# Mutations in a minibinder against a bacterial SirA family protein

Target SirA family protein: MSETFPEHWEFDDEFDGGEETCGRVIINLYTYLKPMPPGYRILLISKDPAAPYEFPAWCRMTGNALLDMSHPYYLVEYKPQLKKE

Starting binder: LSELIDLALEFIDEVLEKEKYKDPDAFIRAHDRFDRKRRERGLSMAEIYERLGKGAEKYVDAIVMVVQGGDPEKIKEYLEELRRKLREAKAQ

A model of the two together, with the target as the first chain:
Amino acid sequence: MSETFPEHWEFDDEFDGGEETCGRVIINLYTYLKPMPPGYRILLISKDPAAPYEFPAWCRMTGNALLDMSHPYYLVEYKPQLKKE
Amino acid sequence: LSELIDLALEFIDEVLEKEKYKDPDAFIRAHDRFDRKRRERGLSMAEIYERLGKGAEKYVDAIVMVVQGGDPEKIKEYLEELRRKLREAKAQ
């Protein structure tokens, strides 16, 4: 199956969720992204079957841009100025 | 699925009853217990999303609101809605 990410994706760093649940990954991502500049891109990696549901929802709630996704890979751009409540 | 719903309801009931939506650290500790219990049993939130659809995204909404220091009353509202949907699904 597709165990690799698309070659044309451009990102600044990888964030590997490993075996953690998406809920815990989201908590960790808040701390990880906080010092990063707007526009910082990450390759978010999660094999959790819930990831296709949870990371799009996370982006919607935070205002971060989900630029593309191909489970288990998610290309996210940090946009802290677009927070929603 | 029934076991996952029971665990999720246990988490939500704890947070609502003890007002842990007002205390991010308490919320996160309760959530980590839920995560640990379901991982030990091989249960994934995917099953809840597949059963409840978009309404189950309130779970993510609550977590994001907690980590961002958002309004506790909104967190409570999201969890109450999720609890209602889970109870409906369990009754089937």
């Amino acid at each position: 199956m597709s165990e690799t990410f698309p070659e044309h994706w451009e990102f600044d760093d990888e964030f590997d969720g490993g075996e953690e649940t998406c809920g815990r990954v989201i908590i960790n991502l808040y701390t990880y992204l906080k010092p990063m500049p707007p526009g910082y891109r990450i390759l978010l990696i999660s094999k959790d079957p819930a990831a296709p549901y949870e990371f799009p929802a996370w982006c919607r709630m935070t205002g971060n841009a989900l630029l593309d996704m191909s489970h288990p890979y998610y290309l996210v751009e940090y946009k802290p100025q677009l927070k929603k409540e | 699925l029934s076991e996952l719903i029971d665990l999720a309801l246990e988490f939500i009931d704890e947070v609502l009853e003890k007002e842990k939506y007002k205390d991010p650290d308490a919320f996160i500790r309760a959530h980590d217990r839920f995560d640990r219990k379901r991982r030990e049993r091989g249960l994934s939130m995917a099953e809840i999303y597949e059963r409840l659809g978009k309404g189950a995204e309130k779970y993510v909404d609550a977590i994001v609101m907690v980590v961002q220091g958002g309004d506790p009353e909104k967190i409570k509202e999201y969890l109450e809605e999720l609890r209602r949907k889970l109870r409906e699904a369990k009754a089937q």

All structures and binding effects were computed, not measured.

## Glutamate 50 to methionine, glutamate 57 to arginine

Binder Glu50 grazed target Tyr53, while Glu57 lay against target Ala57 and formed a salt bridge with Arg60. The mutations were predicted to impair binding severely and were discarded. No reliable complex emerged, possibly because the new arginine repelled target Arg60.

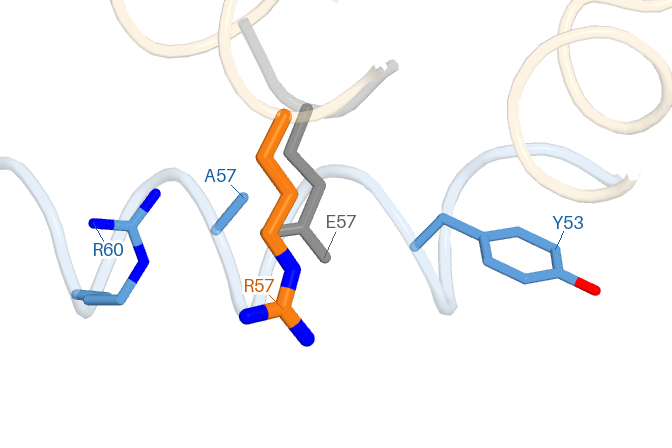
Glutamate 57 (gray, old) to arginine (orange, new), with target Tyr53, Ala57 and Arg60 (blue). Each close-up shows one of several predicted models, with close polar atoms joined by dashes; the text follows the consensus of the predictions, so the two can differ.

## Arginine 39 to lysine, aspartate 61 to lysine

Binder Arg39 touched target Thr21 and hydrogen-bonded to Glu19's backbone; binder Asp61 paired with target Arg60 and touched Met61. Predicted affinity hardly changed, so the starting design stayed. Both lysines preserved these contacts except the Arg60 salt bridge, suggesting that it was dispensable.

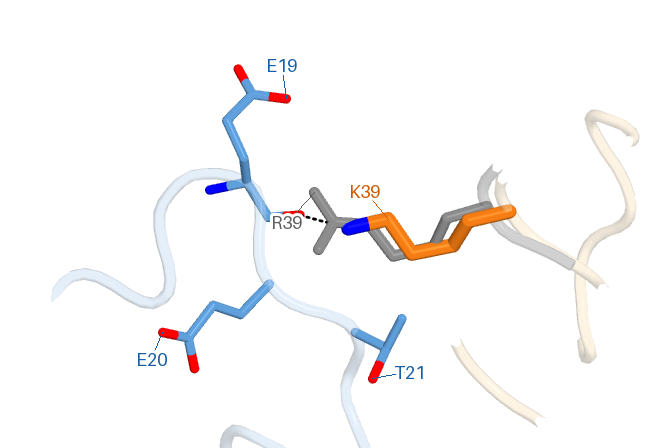
Arginine 39 to lysine, with target Glu19, Glu20 and Thr21.

## Glutamate 57 to aspartate, valine 67 to aspartate

Binder Glu57 bridged to target Arg60, and Val67 rested against target Ile27 and Tyr30. Far less likely to bind by the model, this mutant was dropped. Its placement was uncertain; a shortened acid or a charge against hydrophobic residues could have been responsible.

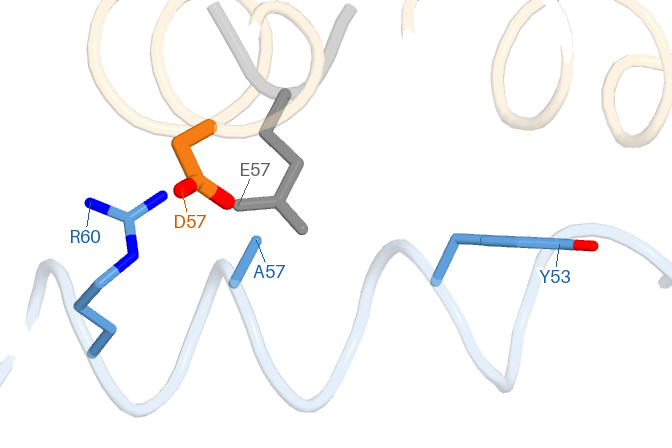
Glutamate 57 to aspartate, overlaid on the earlier pose, with target Tyr53, Ala57 and Arg60.

## Tyrosine 49 to threonine

Binder Tyr49 contacted target Ala50, Tyr53 and Glu54, hydrogen-bonding to the last. The mutation was expected to reduce affinity sharply, and tyrosine stayed. The model found no convincing arrangement, probably because threonine was too short to replace the ring and its hydroxyl.

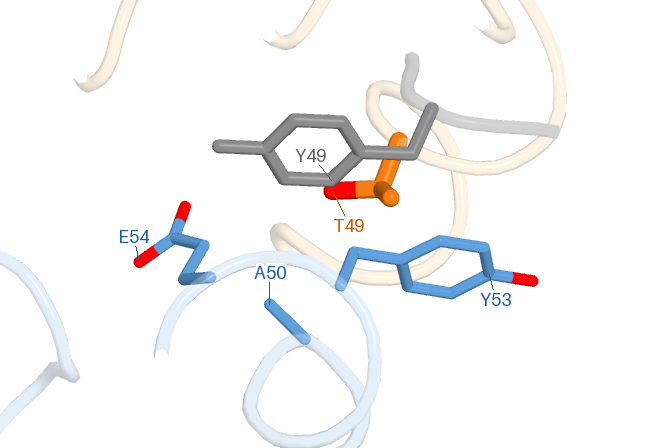
Tyrosine 49 to threonine, overlaid on the earlier pose, with target Ala50, Tyr53 and Glu54.

## Aspartate 61 to phenylalanine, methionine 65 to leucine

Binder Asp61 paired with target Arg60 and touched Met61, which binder Met65 only brushed. Predicted to improve binding, this mutant became the running best. Both new side chains met target Met61, and the phenylalanine also reached Ala57. Their combined hydrophobic packing apparently outweighed the lost salt bridge.

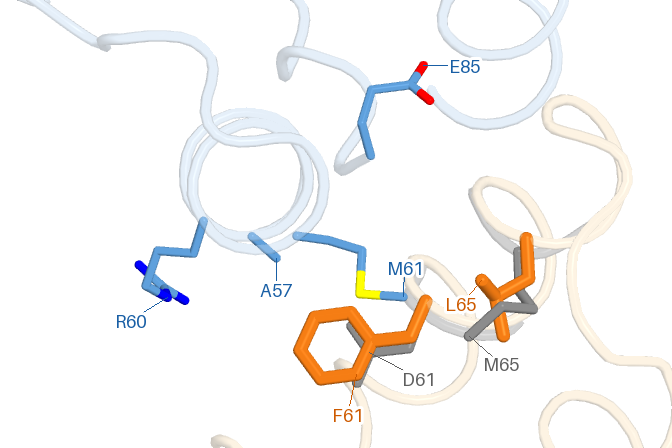
Aspartate 61 to phenylalanine and methionine 65 to leucine, with target Ala57, Arg60 and Met61.

## Aspartate 32 to glutamate, aspartate 35 to threonine, valine 64 to phenylalanine

Binder Asp32 paired with target Arg24, Asp35 hydrogen-bonded to target Thr21, and Val64 touched target Met61 and Thr62. The model judged binding much less likely, and the mutant was rejected. The salt bridge survived, but the hydrogen bond did not. Phenylalanine additionally reached target Ile26, Tyr30 and Trp58, while binder Ile28, His31 and Arg38 lost contacts, perhaps displaced by its bulk.

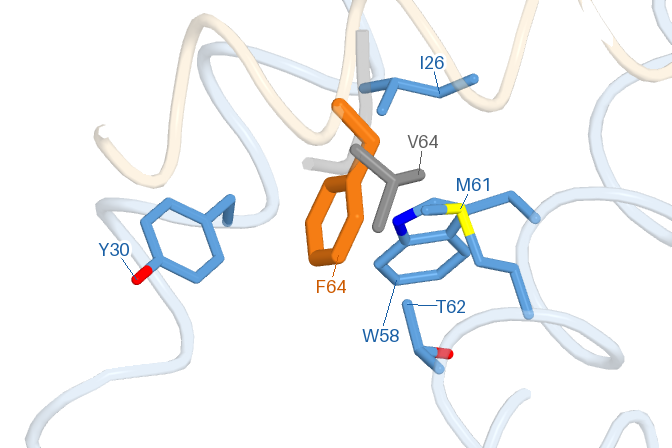
Valine 64 to phenylalanine, with target Ile26, Tyr30, Trp58, Met61 and Thr62.

## Glutamate 57 to methionine, tyrosine 59 to glutamine, valine 60 to isoleucine

Binder Glu57 bridged to target Arg60, Tyr59 touched target Glu54, and Val60 met target Glu54, Ala57 and Trp58. A large predicted reduction in affinity ruled this mutant out. The bridge vanished, glutamine scarcely reached the target, and isoleucine traded target Ala57 for Ile26. Binder His31 and Ile63 also lost contacts, suggesting a disturbed fit.

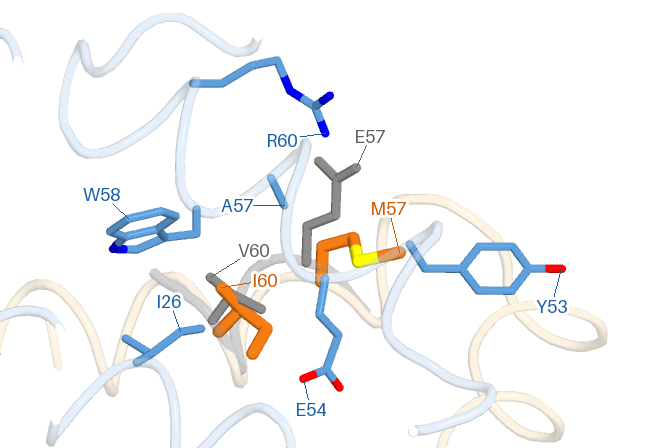
Valine 60 to isoleucine and glutamate 57 to methionine, with target Ile26, Tyr53, Trp58 and Arg60.

## Leucine 1 to proline, lysine 18 to asparagine, glutamine 68 to glutamate

Of these binder residues, only Gln68 consistently touched the target, at Tyr30. The mutations were expected to enhance affinity, and all were carried forward. Binder Glu68 kept that contact and added a salt bridge to target Lys83, while binder Val60 reached target Ile26. Either gain may have helped, although no mutation was tested alone.

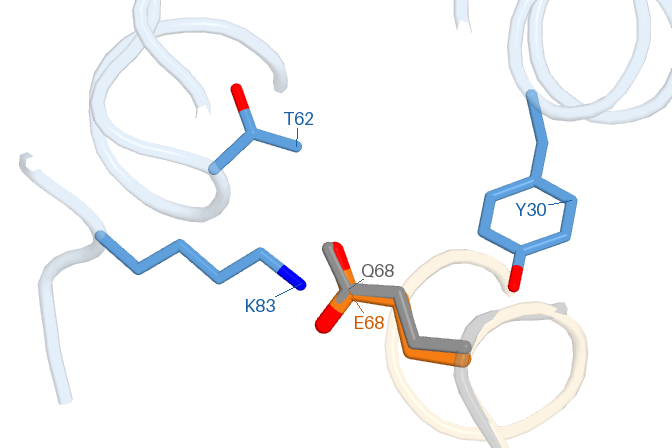
Glutamine 68 to glutamate, with target Tyr30, Thr62 and Lys83.

## Methionine 45 to tyrosine, tyrosine 49 to asparagine

Binder Met45 skimmed target Ala50 and Glu54, while Tyr49 packed against both and target Tyr53. This pair was predicted to impair binding and was set aside. The new tyrosine made little contact. Asparagine kept the hydrogen bond to target Glu54 but lost Ala50, hinting that the original ring's packing mattered.

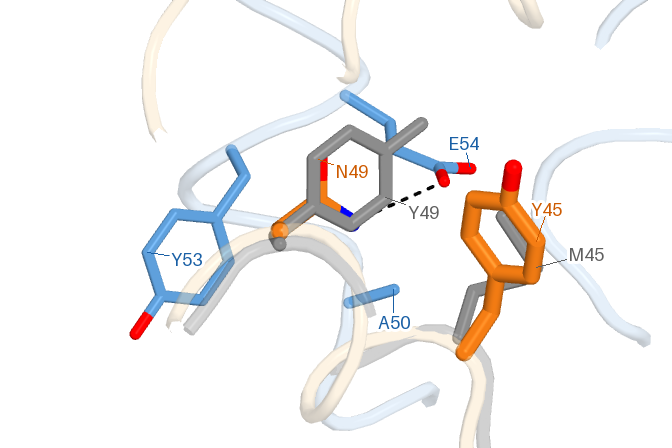
Tyrosine 49 to asparagine and methionine 45 to tyrosine, with target Ala50, Tyr53 and Glu54.

## Methionine 45 to glutamate

Binder Met45 made only glancing contact with target Ala50 and Glu54. Expected affinity fell steeply, so methionine remained. Glutamate sat near target Asp48 and Glu54, and binder Arg39 and Ser44 lost contacts, probably through repulsion between the acids.

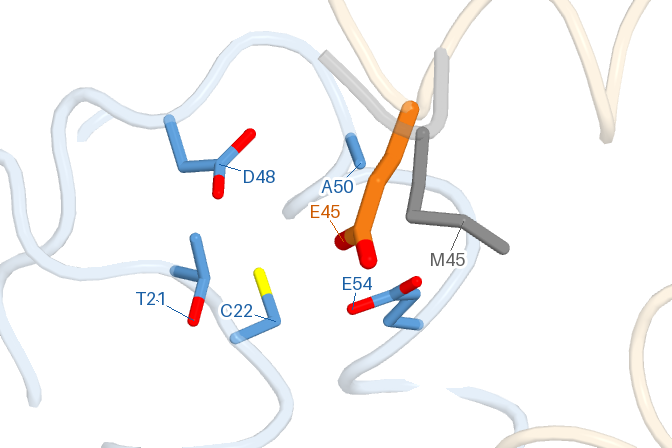
Methionine 45 to glutamate, with target Asp48, Ala50 and Glu54.

## Arginine 39 to lysine, valine 64 to leucine

Binder Arg39 touched target Thr21, and Val64 met target Met61 and Thr62. By the model, this mutant was far less likely to bind, and it was abandoned. Lysine kept its contact, leucine added target Ile26 and Trp58, and binder Ser44 lost its contacts. Since the lysine had appeared tolerable earlier, crowding by leucine seemed the likelier cause.

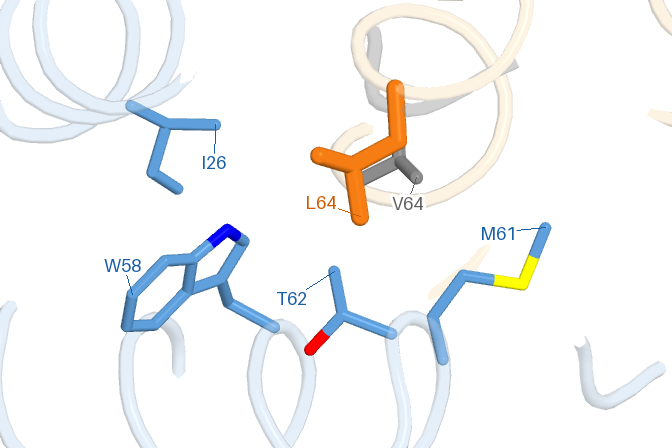
Valine 64 to leucine, with target Ile26, Trp58, Met61 and Thr62.

## Arginine 38 to histidine, serine 44 to glutamate

Binder Arg38 leaned on target Thr21; Ser44 hydrogen-bonded to target Asp48 and touched Pro49. Predicted binding was similar, and the running best stood. Histidine barely reached the target, and glutamate exchanged the hydrogen bond for a like-charged neighbor. Its loop location may have softened the repulsion.

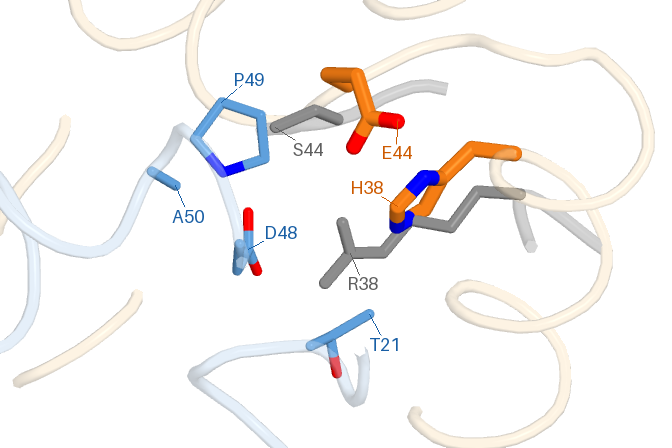
Serine 44 to glutamate and arginine 38 to histidine, with target Thr21, Asp48 and Pro49.

## Tyrosine 78 to serine

Binder Tyr78 only brushed target Met61. The mutation left expected affinity essentially unchanged and was not kept. Serine made no stable contact, and target Met61 met binder Val60 instead of Val64 and Leu65, apparently an even trade.

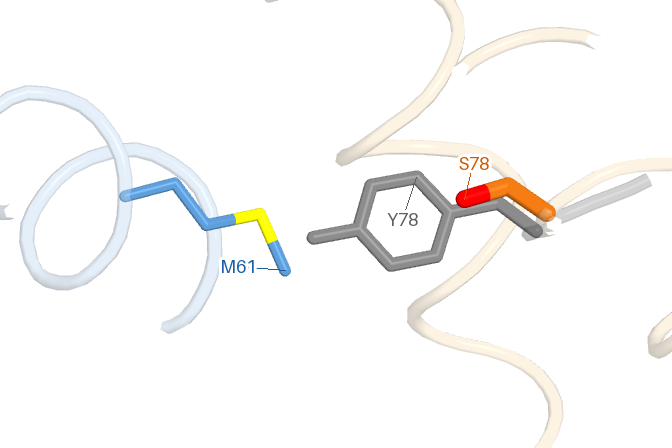
Tyrosine 78 to serine, with target Met61.

## Histidine 31 to phenylalanine

Binder His31 lay against target Gly23. This mutation was predicted to improve binding and joined the running best. Phenylalanine covered target Gly23, Arg24 and Ile27, its nonpolar ring probably suiting the helix surface left open by glycine. Binder Ser44 lost its hydrogen bond, which again seemed dispensable.

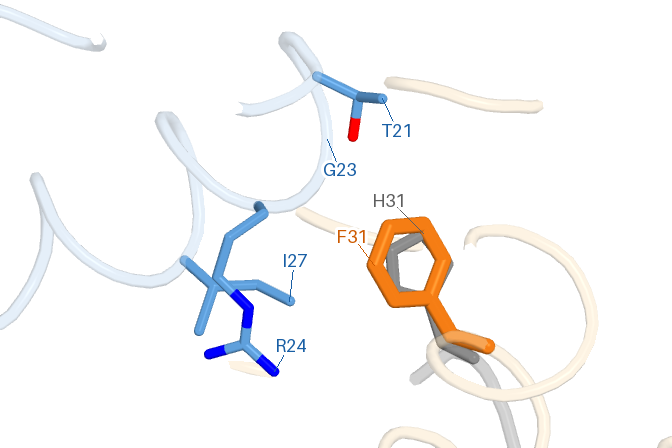
Histidine 31 to phenylalanine, with target Gly23, Arg24 and Ile27.

## Alanine 46 to lysine, phenylalanine 61 to tyrosine

Binder Ala46 touched target Pro49, and Phe61 covered target Ala57 and Met61. The model found this mutant about equally likely to bind, so it was not adopted. Those contacts persisted, suggesting that either aromatic ring served.

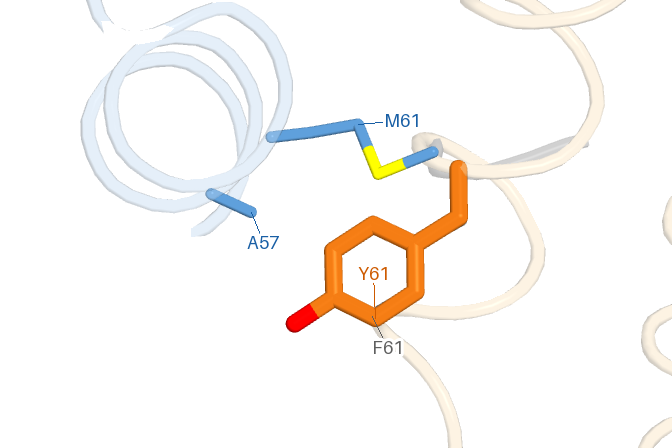
Phenylalanine 61 to tyrosine, with target Ala57 and Met61.

## Aspartate 35 to tyrosine, arginine 39 to threonine

Binder Asp35 and Arg39 hydrogen-bonded to target Thr21 and Glu19's backbone, respectively. The mutations were expected to reduce affinity greatly and were discarded. No dependable complex was obtained, perhaps because neither replacement could maintain those bonds.

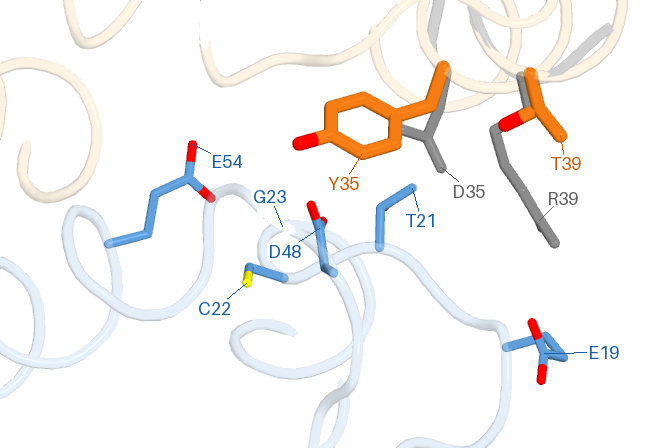
Aspartate 35 to tyrosine and arginine 39 to threonine, overlaid on the earlier pose, with target Glu19 and Thr21.

## The final design and what the target favored

The overall best design: PSELIDLALEFIDEVLENEKYKDPDAFIRAFDRFDRKRRERGLSMAEIYERLGKGAEKYVFAIVLVVEGGDPEKIKEYLEELRRKLREAKAQ

It carried Pro1, Asn18, Phe31, Phe61, Leu65 and Glu68. Its interface was confidently modelled, and it was predicted to bind far better than the start.

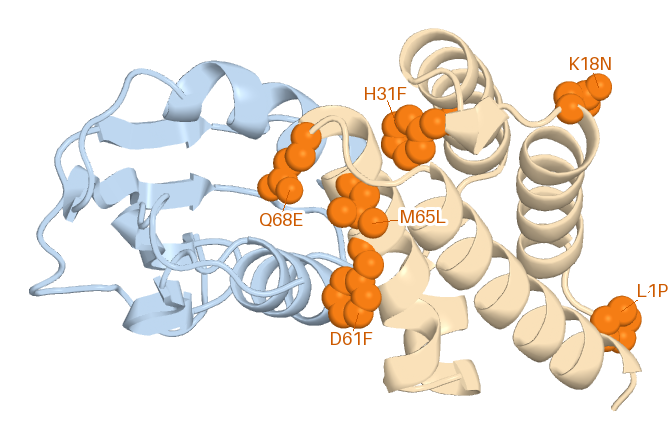
The final complex, with the target pale blue, the binder pale orange and mutated side chains as orange spheres.

The predictions favored hydrophobic packing against the target's helices: binder Phe31 over target Gly23 and Ile27, and an aromatic ring at binder position 61, together with Leu65, against target Met61. They also favored keeping binder Tyr49 beside target Tyr53 and Glu54, and compact valines at binder positions 60, 64 and 67, although these valines were only changed alongside other residues.

Around this core, the preferred designs kept polar pairs: binder Asp32 with target Arg24, Asp35 with target Thr21, and Glu57 with target Arg60. Arginine or lysine served at binder position 39. Binder Glu68 lay against target Tyr30, but its salt bridge was absent from the final model.

The predictions argued against an acid at binder position 45, near target Asp48 and Glu54, and against small residues at binder position 49. Extra bulk at binder position 64 also appeared unfavorable, even though it touched more of the target.